Engineer: We have a nanobody against a DUF4325 domain-containing protein from Bacillaceae.

The target is MRAPMAQWGTALTERDLGREIRTHFLDSLSLDNTIVVDFANVEMINSSFADELFAKLIAEVGASKVRAKVKLVNTSPVIKIIINEAIFTRSKMPAK

The starting design is QVQLQESGGGLVEAGGSLRLSCLGSGLISSFSPLGWFRQAPGKEREFVASIITRSGRLNYADSVKGRFTISRDNAKNTVYLQMSSLKPEDTAVYYCAGWPPGLGQVWGQGTQVTVSS

A model of the two together, with the target as the first chain:
């Protein structure tokens, strides 16, 4: 399943938006689907959005499943860095 | 599962206007995003326009901004794409798409738009 991120906007900076998208991704992963996350025409994201969408997804379903089922395409180097930093930052948080 | 059906496609001269409609077989008011994609021959499907239902925010691809307008009429269970200042490069099959809660993204069968020069 391909998810063009530009359908949510060219600047993705809001936590509630990241949470909405994560809900869709969780639904898709619960059906054992692969997700191709396409950043074509996305100009920017911020750390809050990246944490809410990607870091919390990993926290919920595990890194192994995300690595196997979630593919990022057309990311800029800056977007890739922001996503990776959000994932790393949350991975250092105490487990509940 | 709700089905989406596009209509309003056709042949139009460059500079002309066309309005596409997308009707749901069931309620589409909760779909987010809800909008339009297009696929030209030999190209990958690309995003055109969308509505984020919770916020009402509208999004457009740069190539159509200022020329295309997305809108919806919840009473008619319909989303529209008003296209103006059409160019030959707007020639494509236009797809309605929406993402319901708890389900995968839903796609229509498409409507052909052909812009002659």
């Amino acid at each position: 399943m391909r998810a063009p991120m530009a359908q949510w906007g060219t600047a993705l900076t809001e936590r509630d938006l990241g949470r909405e998208i994560r809900t869709h991704f969780l639904d898709s992963l619960s059906l054992d689907n692969t997700i191709v996350v396409d950043f074509a025409n996305v100009e920017m994201i911020n750390s809050s959005f990246a944490d809410e969408l990607f870091a919390k997804l990993i926290a919920e379903v595990g890194a192994s499943k995300v690595r196997a089922k979630v593919k990022l395409v057309n990311t800029s180097p800056v977007i890739k860095i922001i996503i990776n930093e959000a994932i790393f930052t949350r991975s250092k948080m105490p487990a509940k | 599962q709700v089905q989406l059906q596009e209509s309003g496609g056709g042949l139009v001269e460059a500079g002309g206007s066309l309005r596409l409609s997308c009707l749901g077989s069931g309620l589409i008011s909760s779909f987010s995003p809800l909008g339009w994609f297009r696929q030209a021959p030999g190209k990958e499907r690309e995003f055109v326009a969308s509505i984020i239902t919770r916020s009402g925010r509208l999004n457009y691809a740069d190539s159509v901004k200022g020329r295309f307008t997305i809108s919806r009429d919840n009473a008619k269970n319909t989303v529209y794409l008003q296209m103006s200042s059409l160019k030959p490069e707007d020639t494509a099959v236009y797809y309605c798409a929406g993402w319901p809660p708890g389900l995968g993204q839903v796609w229509g069968q498409g409507t052909q738009v052909t812009v002659s020069s």

How does it sit?

Analyst: All structures and binding verdicts here come from computation, not measurement. Numbering is sequential along each chain, not an antibody scheme.

The binder gathers around the target's Gln7 and Trp8, on a short helix. Its Pro33 packs on both, Phe37 and Phe47 on Gln7, and Ile52 on Trp8. Ser50 and Asn59 hydrogen-bond to Gln7's backbone, and Gln105 also bonds to that residue. In CDR3, Trp99 lies against the target's Met1, Ala3, Trp8 and His24.

Engineer: What does P100L do? That CDR3 proline only grazes the target's His24.

Analyst: It is predicted to improve binding and becomes the parent. Leu100 has no lasting target contact, but binder Phe47 gains packing on Thr10 and Asn41, plus a backbone hydrogen bond to Asn41. Meanwhile binder Ser32 loses hydrogen bonds to Glu20 and His24, and Gly102 loses one to Asp27. Removing proline's constraint may let the binder settle differently.

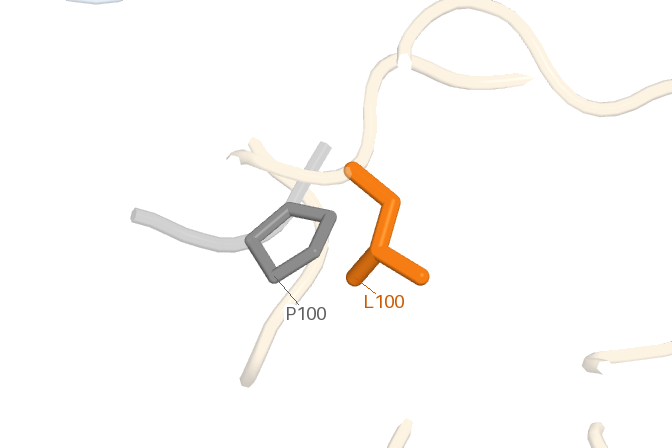
P100L is shown with the old side chain gray and the new one orange; target residues, blue in these close-ups, are too distant to appear here. The close-ups each come from a single predicted structure, whose polar contacts are dashed; a bond that most other predictions lack is treated as absent in the text.

Engineer: And P33H, in CDR1, where proline packs on the target's Gln7 and Trp8?

Analyst: The calculation strongly disfavors it and finds no reliable binding mode. Histidine's ring may be too bulky for that spot.

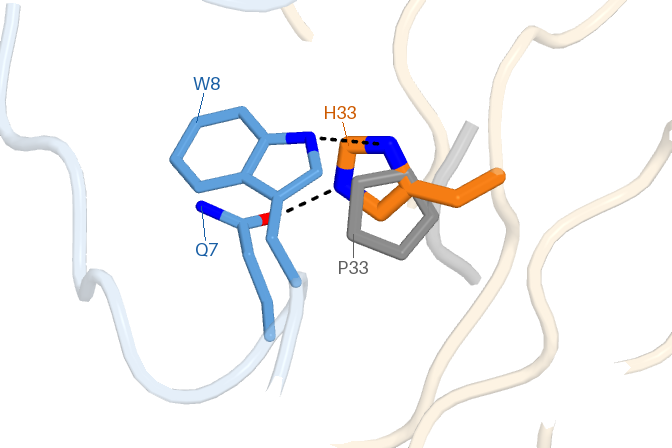
P33H is shown with target Gln7 and Trp8.

Engineer: Leu103 in CDR3 just brushes the target's Met1. What about L103R?

Analyst: Predicted binding is essentially unchanged, so the parent keeps leucine. Arginine also only brushes Met1, suggesting a peripheral position.

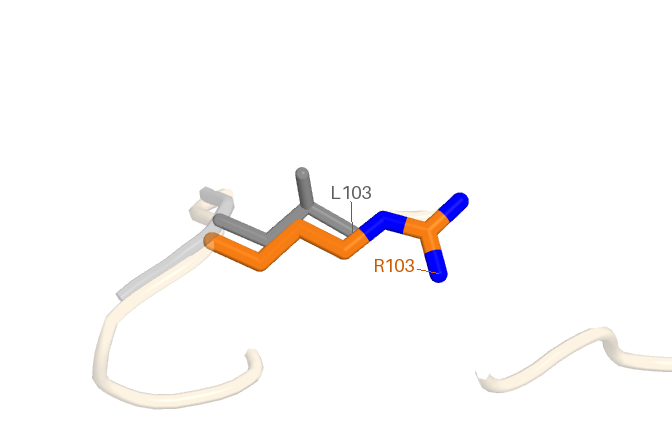
L103R is shown with no target residue near enough to draw.

Engineer: W99Y replaces the tryptophan lying against the target's Met1, Ala3, Trp8 and His24.

Analyst: That is predicted to impair binding severely. Tyrosine keeps three of those partners but loses Ala3. A single ring probably fills the space less well than the fused indole.

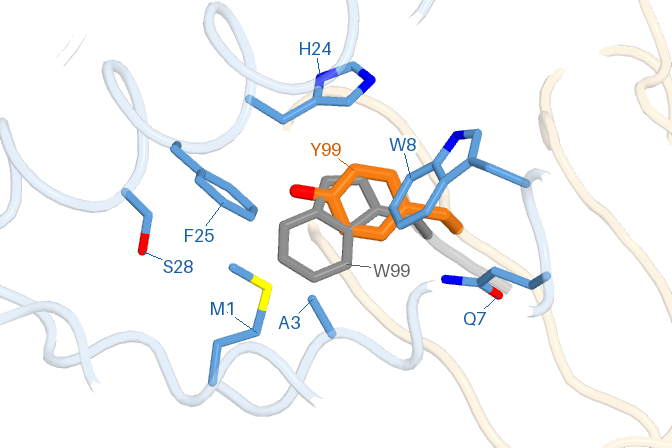
W99Y is shown with target Met1, Ala3, Gln7, Trp8, His24, Phe25 and Ser28.

Engineer: In the parent, Arg57 of CDR2 forms a salt bridge with the target's Glu14. How does R57P fare?

Analyst: It is heavily disfavored by the calculation. Proline makes no stable contact, and binder Phe47 loses its hold on Thr10 and Asn41. The salt bridge may help seat this side of the binder, though proline could also distort the backbone.

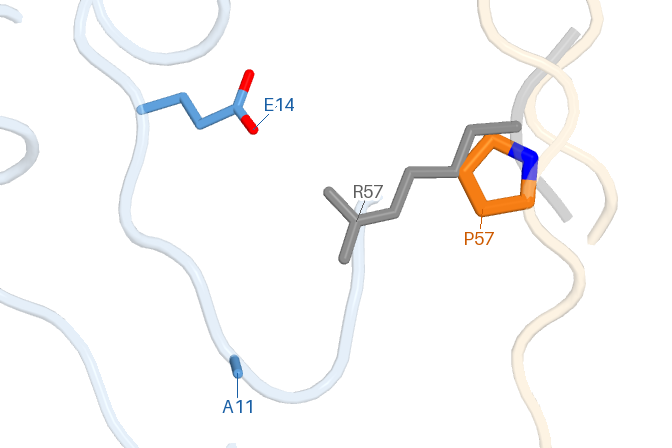
R57P is shown with target Ala11 and Glu14.

Engineer: Arg54, also in CDR2, pairs with the target's Glu20. What happens with R54L?

Analyst: The prediction hardly moves, and the parent stands. Leucine loses the salt bridge and finds no replacement. Perhaps water competes well for those charges, leaving the pair worth little.

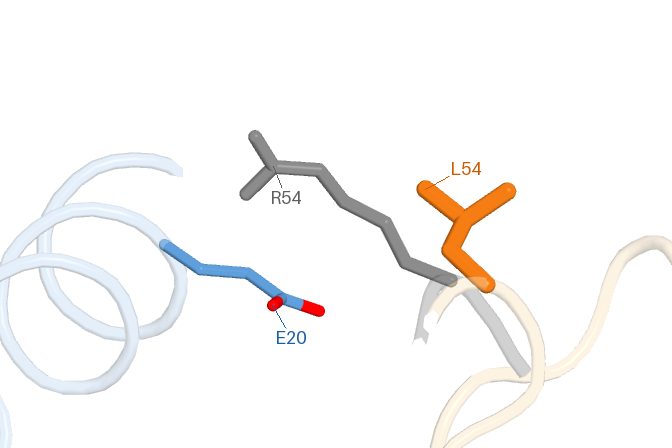
R54L is shown with target Glu20.

Engineer: Take Q105D. This CDR3 glutamine packs on the target's Pro4 and hydrogen-bonds to Gln7.

Analyst: A large loss of binding is predicted, and the binder has no dependable placement. Aspartate is shorter, charged and unable to donate a side-chain hydrogen bond, so it probably cannot take over those contacts.

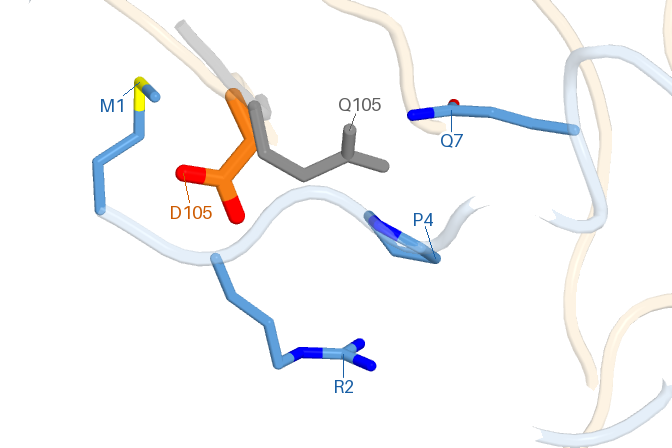
Q105D is shown with target Met1, Arg2, Pro4 and Gln7.

Engineer: What if R57E reverses the charge that pairs with the target's Glu14?

Analyst: The calculation disfavors that sharply. Glutamate holds no steady contact, while binder Phe37 loses Gln7 and Phe47 loses Thr10. Repulsion may contribute, but the failing it shares with proline is the missing salt bridge.

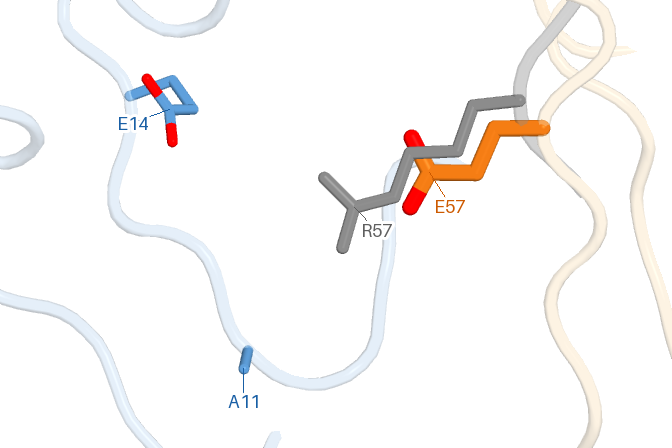
R57E is shown with target Ala11 and Glu14.

Engineer: And Q105R, at the glutamine touching the target's Pro4 and Gln7?

Analyst: It is predicted to impair binding greatly, with no trustworthy pose. Arginine can donate hydrogen bonds, but its length and charge probably fit poorly here.

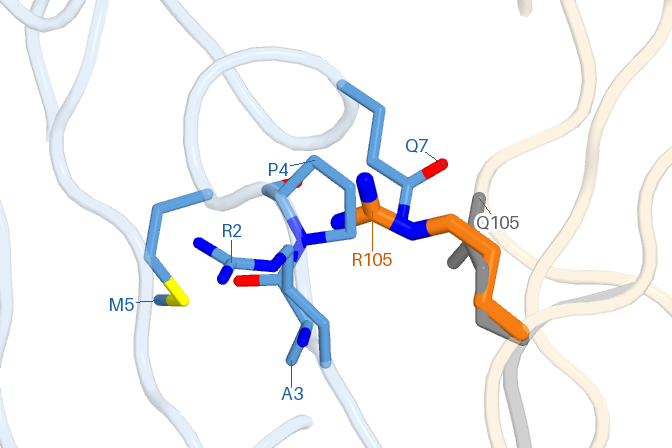
Q105R, laid onto the parent's pose, is shown with target Arg2, Ala3, Pro4, Met5 and Gln7.

Engineer: Gly104 in CDR3 makes only glancing contact with the target's Met1. How about G104Y?

Analyst: This candidate is strongly disfavored by the calculation, which cannot place it with confidence. That faint contact doesn't explain the result. The loop may need glycine's flexibility, or lack room for a ring.

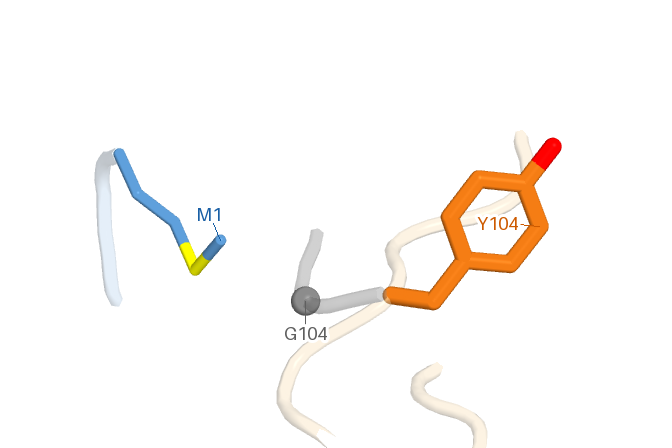
G104Y is shown with target Met1.

Engineer: W99V puts a small, branched side chain where tryptophan meets the target's Met1, Ala3, Trp8 and His24.

Analyst: Predicted binding falls steeply, and no convincing pose emerges. Valine is hydrophobic but likely too short to span those residues.

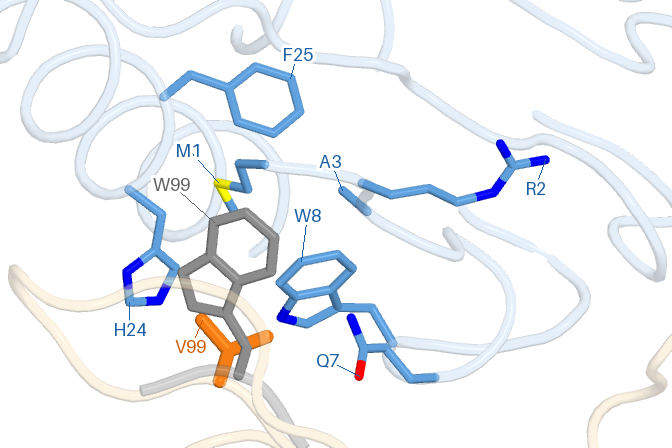
W99V is shown with target Met1, Arg2, Ala3, Gln7, Trp8, His24 and Phe25.

Engineer: Ser50 in CDR2 packs on the target's Gln7 and bonds to its backbone. What does S50G give?

Analyst: It is predicted to impair binding. Glycine loses both contacts, and binder Phe47 stops packing on Thr10 and Asn41, although Ser32 regains its bond to Glu20. The serine hydroxyl probably helps hold Gln7 in register.

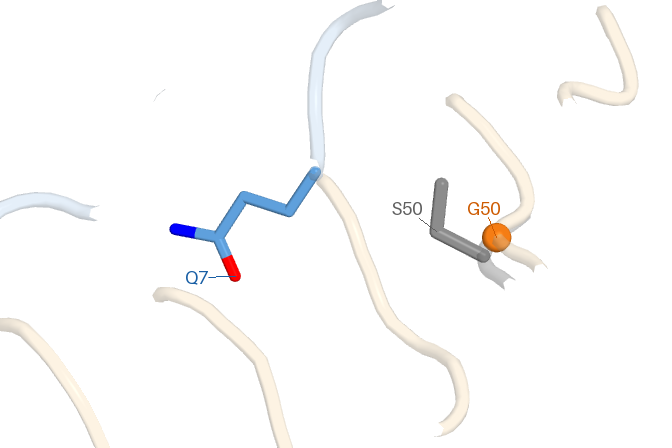
S50G is shown with target Gln7.

Engineer: What about W99F, against the same patch of target Met1, Ala3, Trp8 and His24?

Analyst: The calculation disfavors it, though less than tyrosine. Phenylalanine likewise keeps Met1, Trp8 and His24 and misses Ala3. The contacts don't explain the gap between the two, but tyrosine's hydroxyl may be costly to bury.

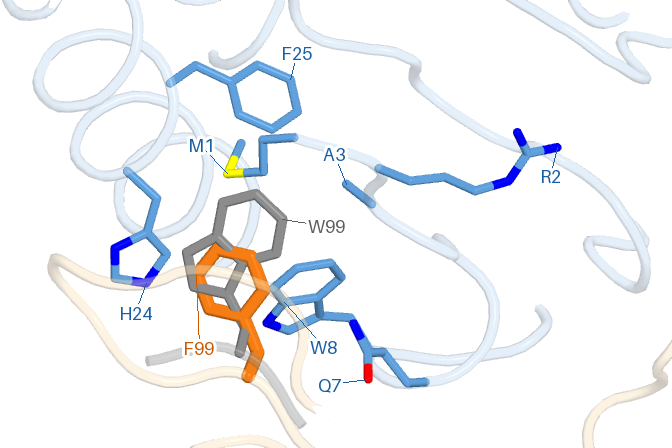
W99F is shown with target Met1, Arg2, Ala3, Gln7, Trp8, His24 and Phe25.

Engineer: W99R brings a long, charged side chain to that patch.

Analyst: It is predicted to impair binding badly, leaving the pose uncertain. Arginine has reach, but probably offers too little flat nonpolar surface and puts a charge among largely nonpolar neighbors.

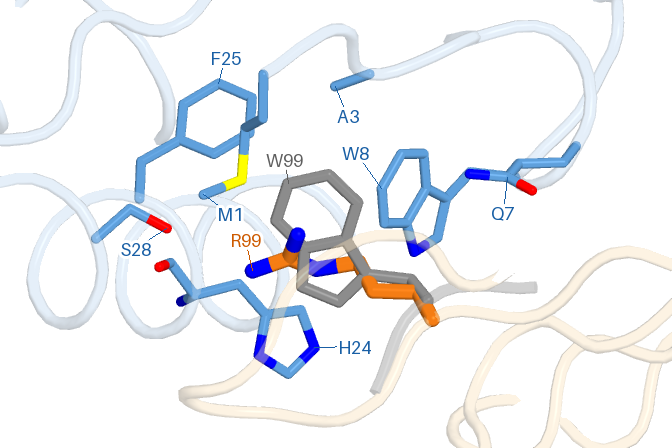
W99R, laid onto the parent's pose, is shown with target Met1, Ala3, Gln7, Trp8, His24, Phe25 and Ser28.

Engineer: And W99S, exchanging that packed tryptophan for something small and polar?

Analyst: The calculation comes down heavily against it, again without a reliable pose. Serine presumably leaves most of the indole's space empty.

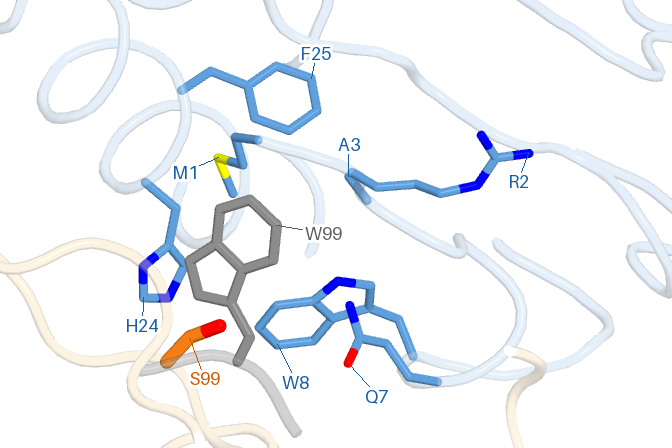
W99S is shown with target Met1, Arg2, Ala3, Gln7, Trp8, His24 and Phe25.

Engineer: Q105S keeps a neutral polar group where glutamine meets the target's Pro4 and Gln7. How does it do?

Analyst: It is strongly disfavored by the calculation. Serine only skims Arg2, Pro4 and Gln7, and the hydrogen bond is gone. Taken with aspartate and arginine, this suggests both glutamine's length and its amide matter.

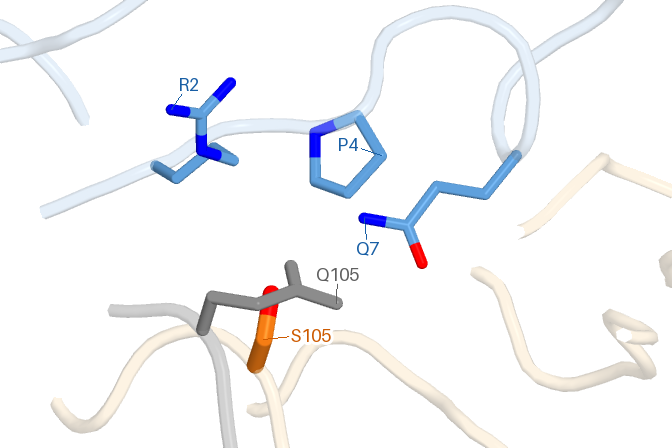
Q105S is shown with target Arg2, Pro4 and Gln7.

Engineer: Gly102 in the parent's CDR3 lightly touches the target's Leu31. What about G102Y?

Analyst: The calculation rates it about level, so glycine stays. Tyrosine packs on the target's Asp27 and Leu31, and binder Ser32 recovers its bond to Glu20, but Pro101 comes off His24. The gains and the loss may cancel.

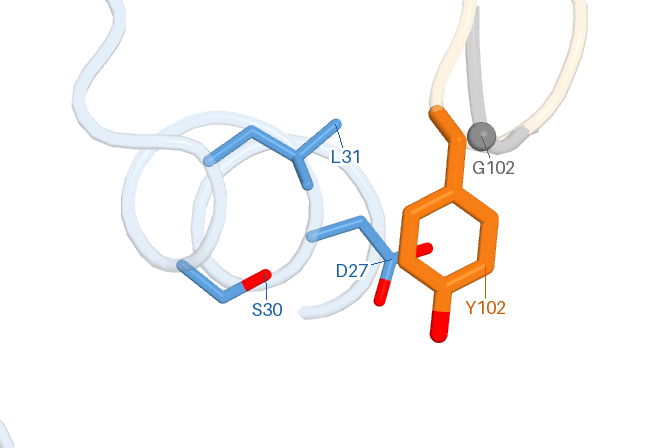
G102Y is shown with target Asp27, Ser30 and Leu31.

Engineer: What does P33N do to the proline's position against the target's Gln7 and Trp8?

Analyst: This swap is favored by the calculation and is carried forward. Asparagine keeps both packing contacts. Neighboring Ser32 gains hydrogen bonds to the target's Trp8, Glu20 and His24, while Phe47 gives up its backbone bond to Asn41. Asparagine may free the CDR1 backbone to reposition Ser32 while fitting where the larger histidine apparently cannot.

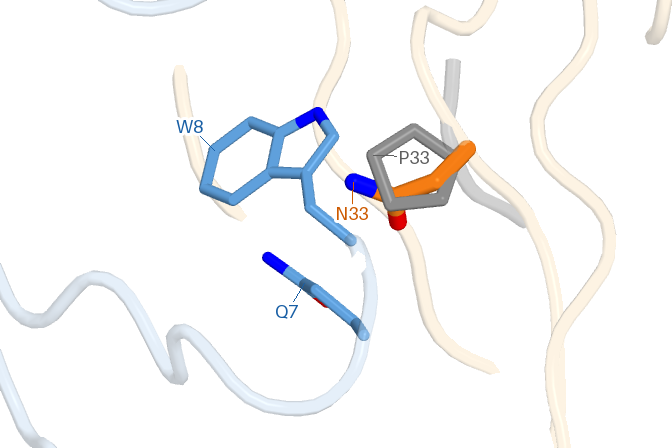
P33N is shown with target Gln7 and Trp8.

Engineer: Which design comes out best overall?

Analyst: The one carrying P33N/P100L. It is predicted to bind far better than the start, with a confidently modelled interface.

Its sequence is QVQLQESGGGLVEAGGSLRLSCLGSGLISSFSNLGWFRQAPGKEREFVASIITRSGRLNYADSVKGRFTISRDNAKNTVYLQMSSLKPEDTAVYYCAGWLPGLGQVWGQGTQVTVSS

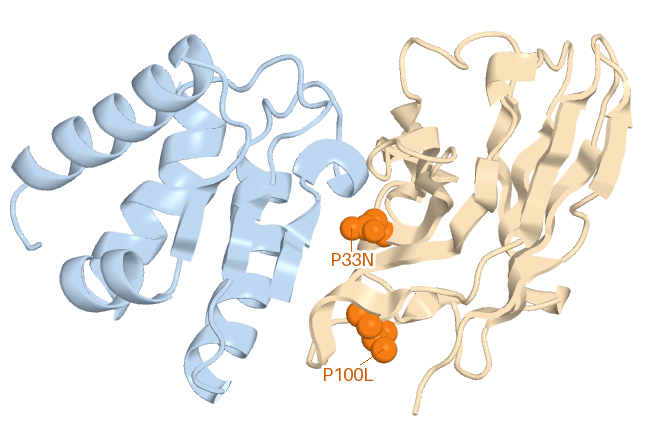
The whole final complex is shown with the target pale blue, the binder pale orange and the side chains that differ from the start as orange spheres.

Engineer: So what does this target want from a binder?

Analyst: The predictions favor a close fit around its Gln7 and Trp8. On the binder, that means tryptophan at 99 to span the target's Met1, Ala3, Trp8 and His24, glutamine at 105 for Pro4 and Gln7, and serine at 50 for the Gln7 backbone. Arginine at 57 is preferred opposite Glu14. Binder Ser32, Phe37, Phe47 and Ile52 add contacts, though no swap tests them.

Asparagine at 33 and leucine at 100 are favored over proline, apparently through contacts made by other residues. Positions 54, 102 and 103 tolerate the swaps tried, without predicted gain. The predictions argue against bulky rings at 33 and 104, removing the hydroxyl at 50 or the positive charge at 57, and replacing Trp99 or Gln105.